Mutating a nanobody against a Barnesiella PepSY-like protein

The target is a putative beta-lactamase-inhibitor-like PepSY-like domain-containing protein from Barnesiella: MKKILCSFMVLFAWVAMSSCDDDKRVDYQYLPAAIHQFVDNYFADVQVLKAEEEDDEPRYKLWLSNGFELKFYRDGGWQEVDGNLQVLPSALQIGILPGNLLTYTATQYPDAGIVEVSRYRWGYQIELNTAPVTEVKFNNDGEVTTTGGGR

The starting binder is a nanobody of 122 residues: EVQLVESGGRLVRTGGSLRLSCAASGRTSGVFVMGWFRQAPGKEREVVAAINVFDGSSWHADFVKGRFTISRDNAKNTVYLQMNSLKPEDTAVYYCAAFAFLGDSGYVKFYWGQGTQVTVSS

In silico complex, binder last:
Amino acid sequence: MKKILCSFMVLFAWVAMSSCDDDKRVDYQYLPAAIHQFVDNYFADVQVLKAEEEDDEPRYKLWLSNGFELKFYRDGGWQEVDGNLQVLPSALQIGILPGNLLTYTATQYPDAGIVEVSRYRWGYQIELNTAPVTEVKFNNDGEVTTTGGGR
Amino acid sequence: EVQLVESGGRLVRTGGSLRLSCAASGRTSGVFVMGWFRQAPGKEREVVAAINVFDGSSWHADFVKGRFTISRDNAKNTVYLQMNSLKPEDTAVYYCAAFAFLGDSGYVKFYWGQGTQVTVSS
């Protein structure tokens, strides 16, 4: 039972906790060029604090010094931009989101900002900083949809 | 900031056509969407159509699909609403809107025109 053993070792030894955490850590410099291009394009003055690699998609996760978290597919295509309740910068929204997704969001949620977006094979899911948080799904054409899971 | 001036609203018969225009002026650099809303007496204002000024993608409400078309002339900072097969229920004040990012932030500011009356008679 790996989960139970890791939790139990955290209770008794910091060394075991460090070993569990470090298994996924990778050196950002060796990640696909597309990931570097994405970070350079939208987060030029921001440092990558940590990078991890998973066995499954999304393959790569980055933690940035401004509090953003990014996920990428194996091929280096972006999968998730998570502002952790910070609104996504305008240049990023324009650069990665379909125009009609931005249009719908602006017209239907005028008092909210987009704080997270995820890309899936079926389309996009956004999170808006309403109270409570609102999630909206869009197909690949940027039209609102109810179809599509979390994958 | 952004000023919007609509024109083209008038009385037309059922089945007729009409083209609305909206000219944007002022500080338009942050505008990423322009669109048309309408408000009929006793009803809430509703979005009719919108267009992204960067990639030209457009959206139309279901109640106007196949009848109304939004378009844009980038050189003139002008959007149009071509309205065909008009029905009495299309009678409303039509408002132009512009949606602009507030500086580098991802928040949006809205600008409205004065409105132009469209009346469709039987």

Residues are numbered sequentially along each chain, not by an antibody scheme. All structures and binding effects described here are computed, not measured.

The site is a stretch of helices and loops running roughly from target Val87 to Pro110. The binder's CDR3 spans it, touching both ends, the patch formed by Ser90, Gln93 and Ile94, and the helical residues Ala106 and Thr107. CDR2 meets target Ile94, Gly99 and Asn100, while CDR1 lies against target Leu102, Thr103 and Ala106. From the framework, binder Val47 reaches target Thr107. Each round mutates the current lead, initially the starting binder, and is judged against it.

Round 1 tests Asn52→Arg in CDR2, where the asparagine rests against target Gly99. Predicted affinity decreases sharply, and the variant cannot be placed reliably on the target. A glycine lets a partner come close to the helix backbone, so there may be no room for a long, charged arginine.

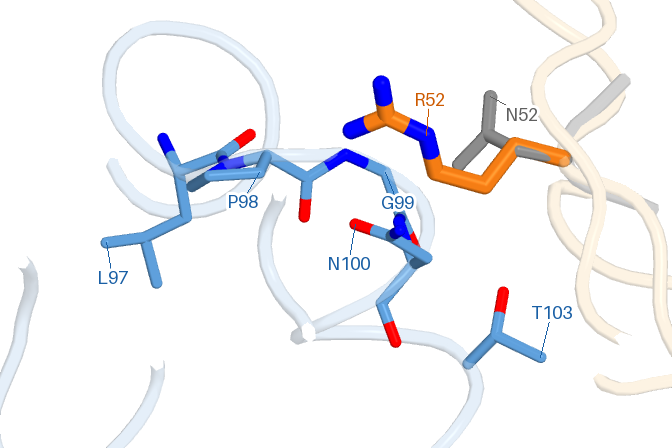
Asn52→Arg overlaid on the lead's pose, with the old side chain gray, the new one orange and target residues, including Gly99, Asn100 and Thr103, blue. Each close-up shows one of several predicted models, with close polar atoms joined by dashes; some don't hold up in repeat predictions, and the text doesn't count them.

Round 2 makes Gly106→Phe in CDR3. The glycine grazes target Val87, Leu88, Pro89, Ser90 and Gln93. The result is a large decrease in predicted affinity, with no dependable binding mode. A ring probably crowds these neighbors, or the loop may need glycine's backbone freedom.

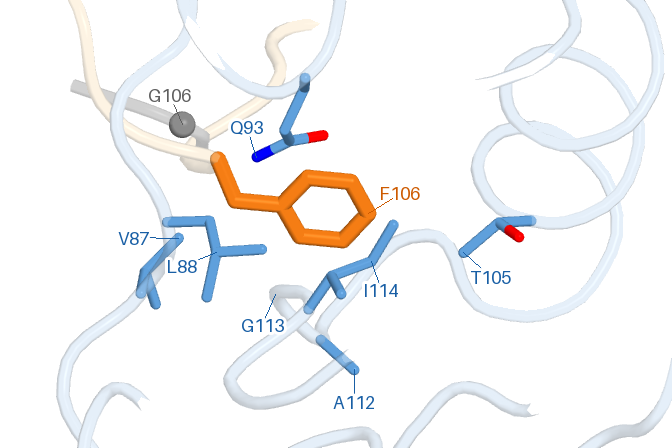
Gly106→Phe overlaid on the lead's pose, near target Val87, Leu88 and Gln93.

Round 3 combines Ser57→Glu + Ser105→Ala. Binder Ser57, in CDR2, hydrogen-bonds to the backbone of target Asn100, while Ser105, in CDR3, only brushes target Ser90. Predicted affinity decreases. Glu57 loses the bond and merely skims target Gly99 and Asn100, Ala105 stays peripheral, and the backbone of binder Gly103 gains a hydrogen bond to target Ser90. The lost serine bond is a plausible cause, though the mutations are not tested separately.

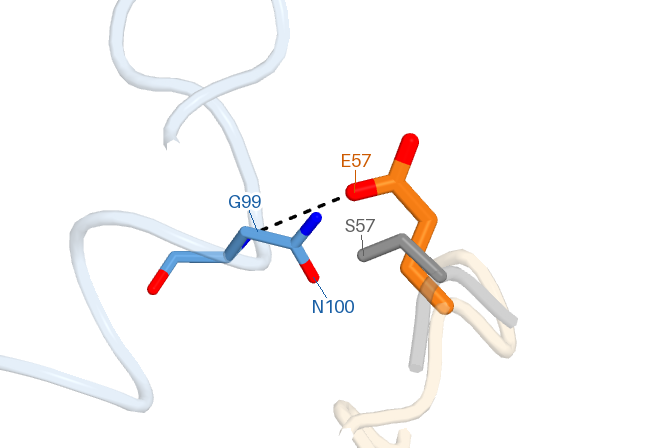
Ser57→Glu beside target Gly99 and Asn100.

Round 4 tries Phe32→Trp + Asp104→Glu. In CDR1, Phe32 lies on target Leu102 and Ala106, and in CDR3, Asp104 hydrogen-bonds through its backbone to target Ser90. Predicted affinity decreases steeply, and the modelled complex is too uncertain to read. The larger ring may not fit against the helix, or glutamate may disturb the loop.

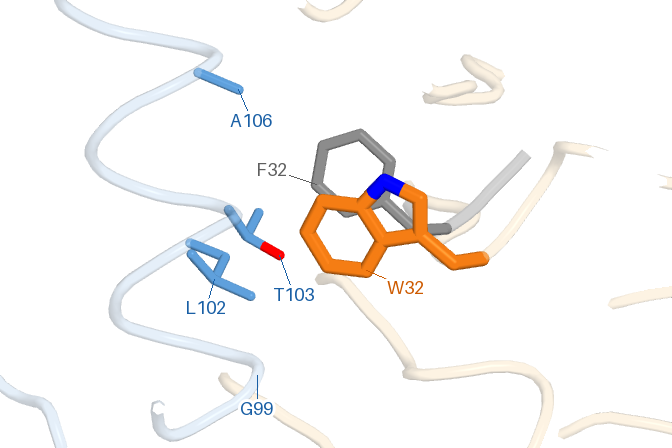
Phe32→Trp with target Gly99, Leu102, Thr103 and Ala106.

Round 5 changes CDR3 with Phe101→Ile + Gly103→Ser. Binder Phe101 covers target Ser90, Gln93 and Ile94, and Gly103 sits at the edge of that same serine. There is a large decrease in predicted affinity, and no clear pose emerges. Branched isoleucine may be a poor substitute for a flat ring, although losing the glycine could also matter.

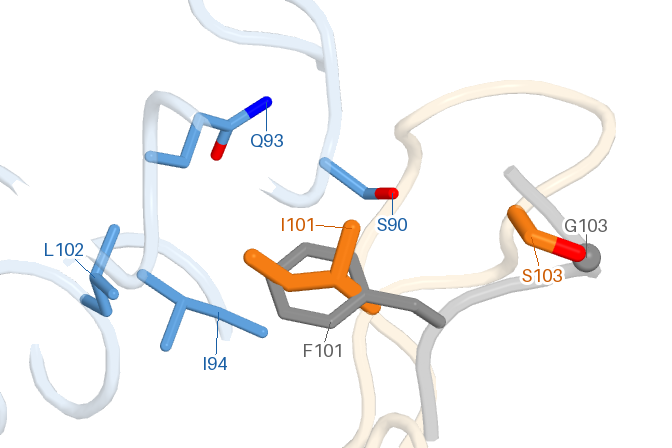
Phe101→Ile + Gly103→Ser with target Ser90, Gln93, Ile94 and Leu102.

Round 6 pairs Asp55→Leu + Phe110→Tyr. Asp55 in CDR2 lightly touches target Gly99, and Phe110 in CDR3 leans on target Pro110. Predicted affinity decreases. With no trustworthy placement of the binder, contacts cannot show which mutation is responsible.

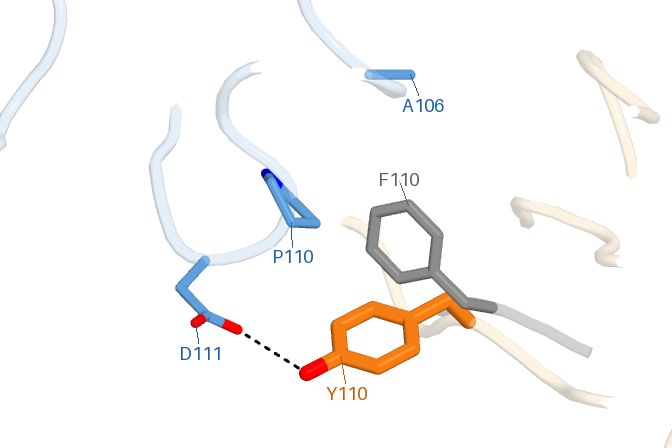
Phe110→Tyr near target Ala106, Pro110 and Asp111.

Round 7 introduces Phe99→His + Asp104→Leu in CDR3. The phenylalanine sits against target Ala106 and Thr107, and the aspartate's backbone bonds to target Ser90. Predicted affinity decreases greatly, and the binding mode is unresolved. A smaller, polar ring may cover the helix less well, and leucine may be unsuited to a formerly polar loop position.

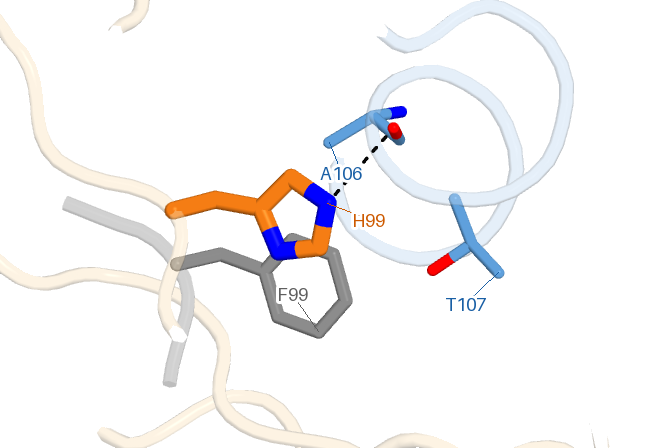
Phe99→His beside target Ala106 and Thr107.

Round 8 makes Phe101→Met alone, replacing the ring that lies over target Ser90, Gln93 and Ile94. A decrease in predicted affinity follows, again without a reliable pose. Methionine is hydrophobic but flexible, which suggests that this patch rewards the ring's shape as well as its nonpolar character.

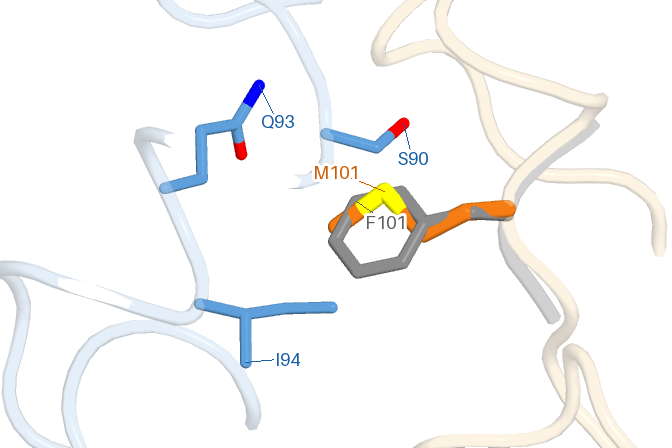
Phe101→Met with target Ser90, Gln93 and Ile94.

Round 9 tests Phe32→Pro + Ser57→Ile, replacing the ring on target Leu102 and Ala106 and the serine bonded to target Asn100. Predicted affinity decreases sharply, and the new contacts cannot be assigned. Either change could be costly, since proline restricts the backbone and offers less surface, while isoleucine has no hydroxyl.

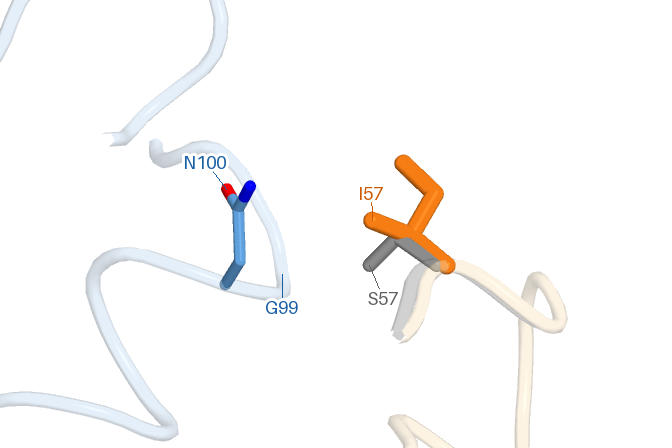
Ser57→Ile overlaid on the lead's pose, beside target Gly99 and Asn100.

Round 10 makes Phe54→Tyr in CDR2, where the ring contacts target Ile94. Predicted affinity increases, and the variant becomes the current lead. Tyr54 keeps the same packing, so the contacts do not explain the gain. Its hydroxyl may simply suit a partly exposed position.

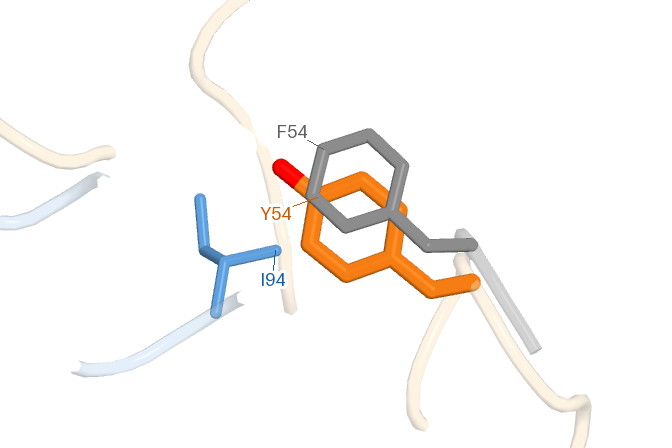
Phe54→Tyr beside target Ile94.

Round 11 tries Phe101→His at the ring covering target Ser90, Gln93 and Ile94. Predicted affinity decreases by a wide margin. Histidine still touches Ser90 and Ile94 and even hydrogen-bonds to the serine, but packing on Gln93 disappears, as does a hydrogen bond from the backbone of binder Asp104 to target Ser90. The new polar contact apparently cannot make up for phenylalanine's broader coverage.

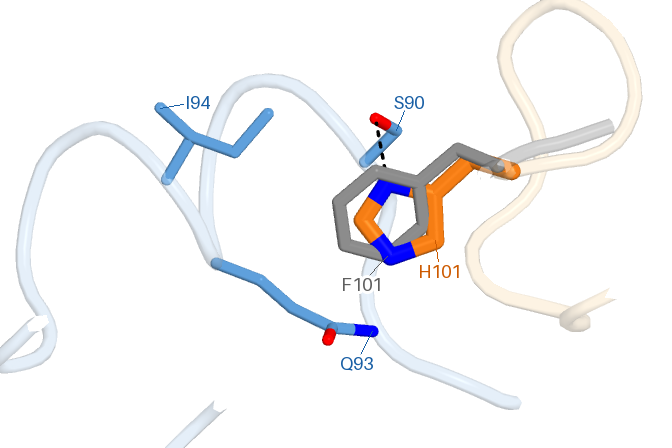
Phe101→His with target Ser90, Gln93 and Ile94.

Round 12 combines Leu102→Ile + Asp104→Ser in CDR3. Binder Leu102 has no persistent contact with the target, and Asp104 holds target Ser90 through its backbone. Predicted affinity increases, so both mutations join Tyr54 in the current lead. Ile102 remains off the interface and Ser104 preserves the backbone bonding, leaving the gain unexplained by contacts. Either mutation might help the loop adopt its bound shape.

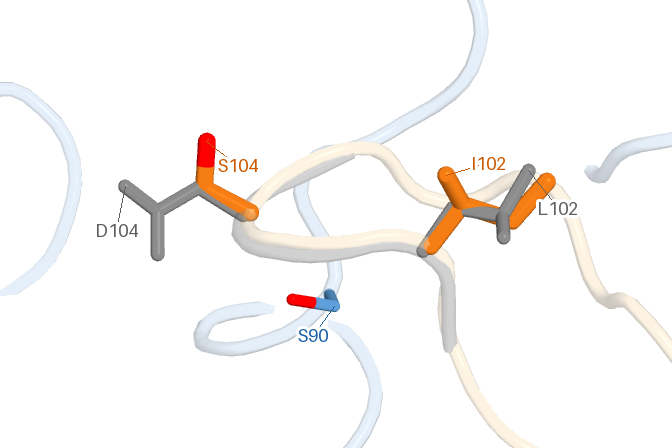
Leu102→Ile + Asp104→Ser with target Ser90.

Round 13 tests Ser57→His + Val108→Leu. The serine bonds to the backbone of target Asn100, and the CDR3 valine just reaches target Pro110. Predicted affinity shows a large decrease. His57 lies against Asn100 without the bond, Leu108 meets target Ala106, and binder Gly103 loses a backbone hydrogen bond to target Ser90. The added packing seems a poor exchange for the lost hydrogen bonding.

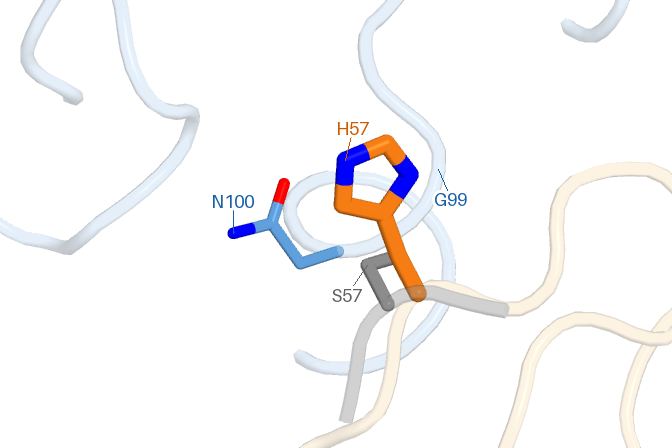
Ser57→His beside target Gly99 and Asn100.

Round 14 makes Asn52→Ser + Phe110→Arg, at residues that rest on target Gly99 and Pro110, respectively. Predicted affinity increases strongly, and the current lead takes on both. Ser52 maintains the contact with Gly99. Arg110 still lies along Pro110 and adds a salt bridge to target Asp111. Arginine suits such a spot because it has a hydrocarbon stem for packing and a positive tip for the neighboring acid. That bridge is a likely contributor, but the smaller residue at binder position 52 may help too.

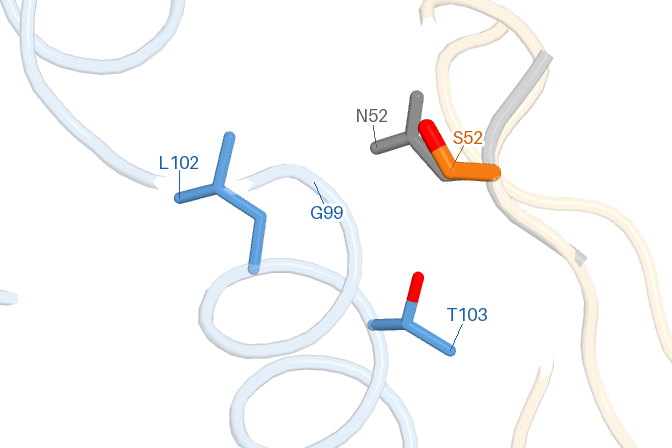
Asn52→Ser with target Gly99, Leu102 and Thr103.

Round 15 pairs Phe32→Arg + Arg110→His. Binder Phe32 covers target Leu102 and Ala106, while Arg110 engages target Pro110 and Asp111. Predicted affinity decreases steeply. Arg32 keeps only a glancing contact with Leu102, and His110 stays on Pro110 but trades the salt bridge for a hydrogen bond to Asp111. Binder Tyr107 gains packing on target Ala112 and Gly113, apparently too little to offset the lost hydrophobic cover and charge pairing.

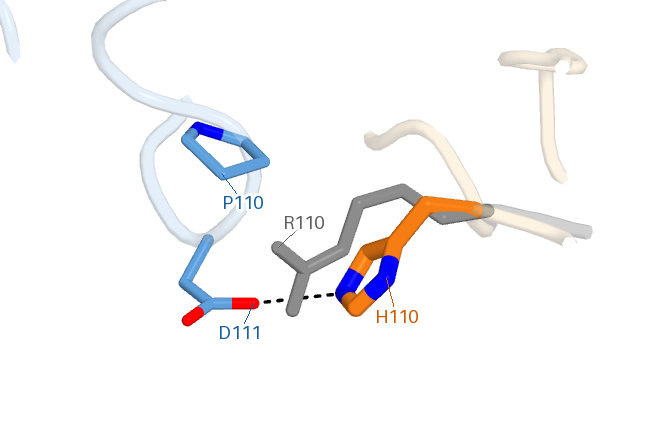
Arg110→His beside target Pro110 and Asp111.

Round 16 tries Tyr107→Trp in CDR3, where the tyrosine leans on target Val87. Predicted affinity is essentially unchanged, and the current lead keeps tyrosine. Tryptophan retains Val87 and also reaches target Ala112, a reminder that extra contact need not improve a design.

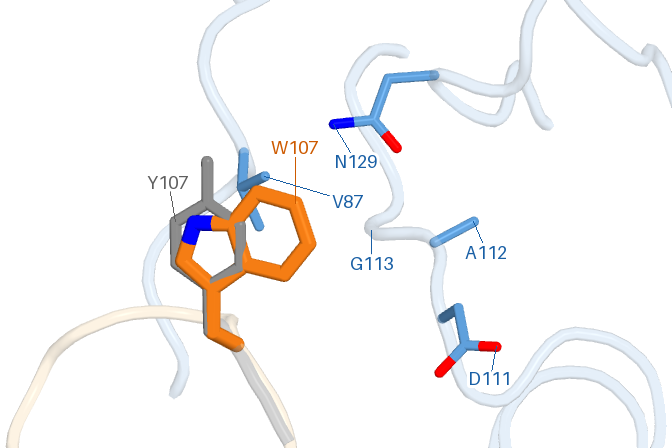
Tyr107→Trp among target Val87, Asp111, Ala112, Gly113 and Asn129.

Round 17 introduces Ser57→Tyr + Gly103→Gln. In the current lead, Ser57 both touches target Asn100 and bonds to its backbone, while Gly103 brushes target Ser90. Predicted affinity decreases greatly. Tyr57 keeps the packing but not the bond, and Gln103 remains marginal at Ser90. Tyrosine's hydroxyl probably lies too far out to replace serine's, though the loop may also miss its glycine.

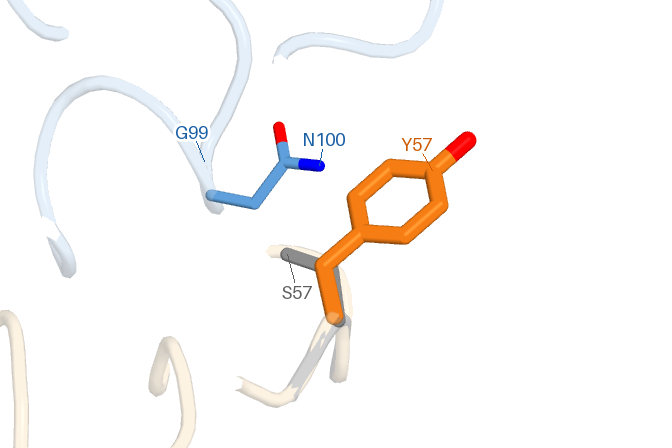
Ser57→Tyr beside target Gly99 and Asn100.

The best design overall comes from round 14 and carries Asn52→Ser + Phe54→Tyr + Leu102→Ile + Asp104→Ser + Phe110→Arg. Its predicted affinity is far higher than that of the starting binder, and its interface is modelled with confidence.

Its sequence is: EVQLVESGGRLVRTGGSLRLSCAASGRTSGVFVMGWFRQAPGKEREVVAAISVYDGSSWHADFVKGRFTISRDNAKNTVYLQMNSLKPEDTAVYYCAAFAFIGSSGYVKRYWGQGTQVTVSS

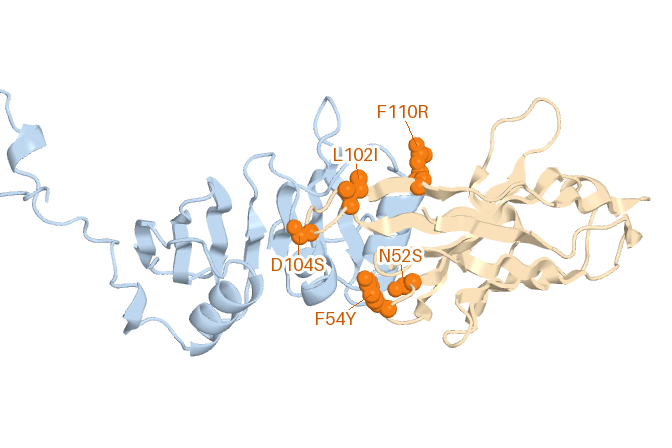
The whole final complex, with the target pale blue, the binder pale orange and the side chains that differ from the start as orange spheres.

Against this target, the predictions favor aromatic rings laid over the helical surface: binder Phe32 on target Leu102 and Ala106, binder Phe99 on target Ala106 and Thr107, binder Phe101 on target Ser90, Gln93 and Ile94, and binder Tyr54 on target Ile94. Single mutations support the choices at 101 and 54, whereas the evidence at 32 and 99 comes from pairs. Binder Val33 and Val47 add nonpolar packing on target Thr103 and Thr107, and either tyrosine or tryptophan serves at binder position 107.

Around these rings, the predictions favor compact polar residues. Binder Ser52 fits against target Gly99, binder Asp55 hydrogen-bonds to that glycine's backbone in the final model, and binder Ser57 bonds to the backbone of target Asn100. Binder Ser104 pairs backbone to backbone with target Ser90. At binder position 110, the favored design has a long, positive side chain that packs along target Pro110 and reaches Asp111.

The predictions argue against arginine at binder position 52, a bulky ring in place of Gly106, and flexible or polar substitutes for Phe101. They also disfavor every variant that replaces binder Phe32 or Gly103 or enlarges Ser57, although each of those changes comes with a second mutation that may share the blame.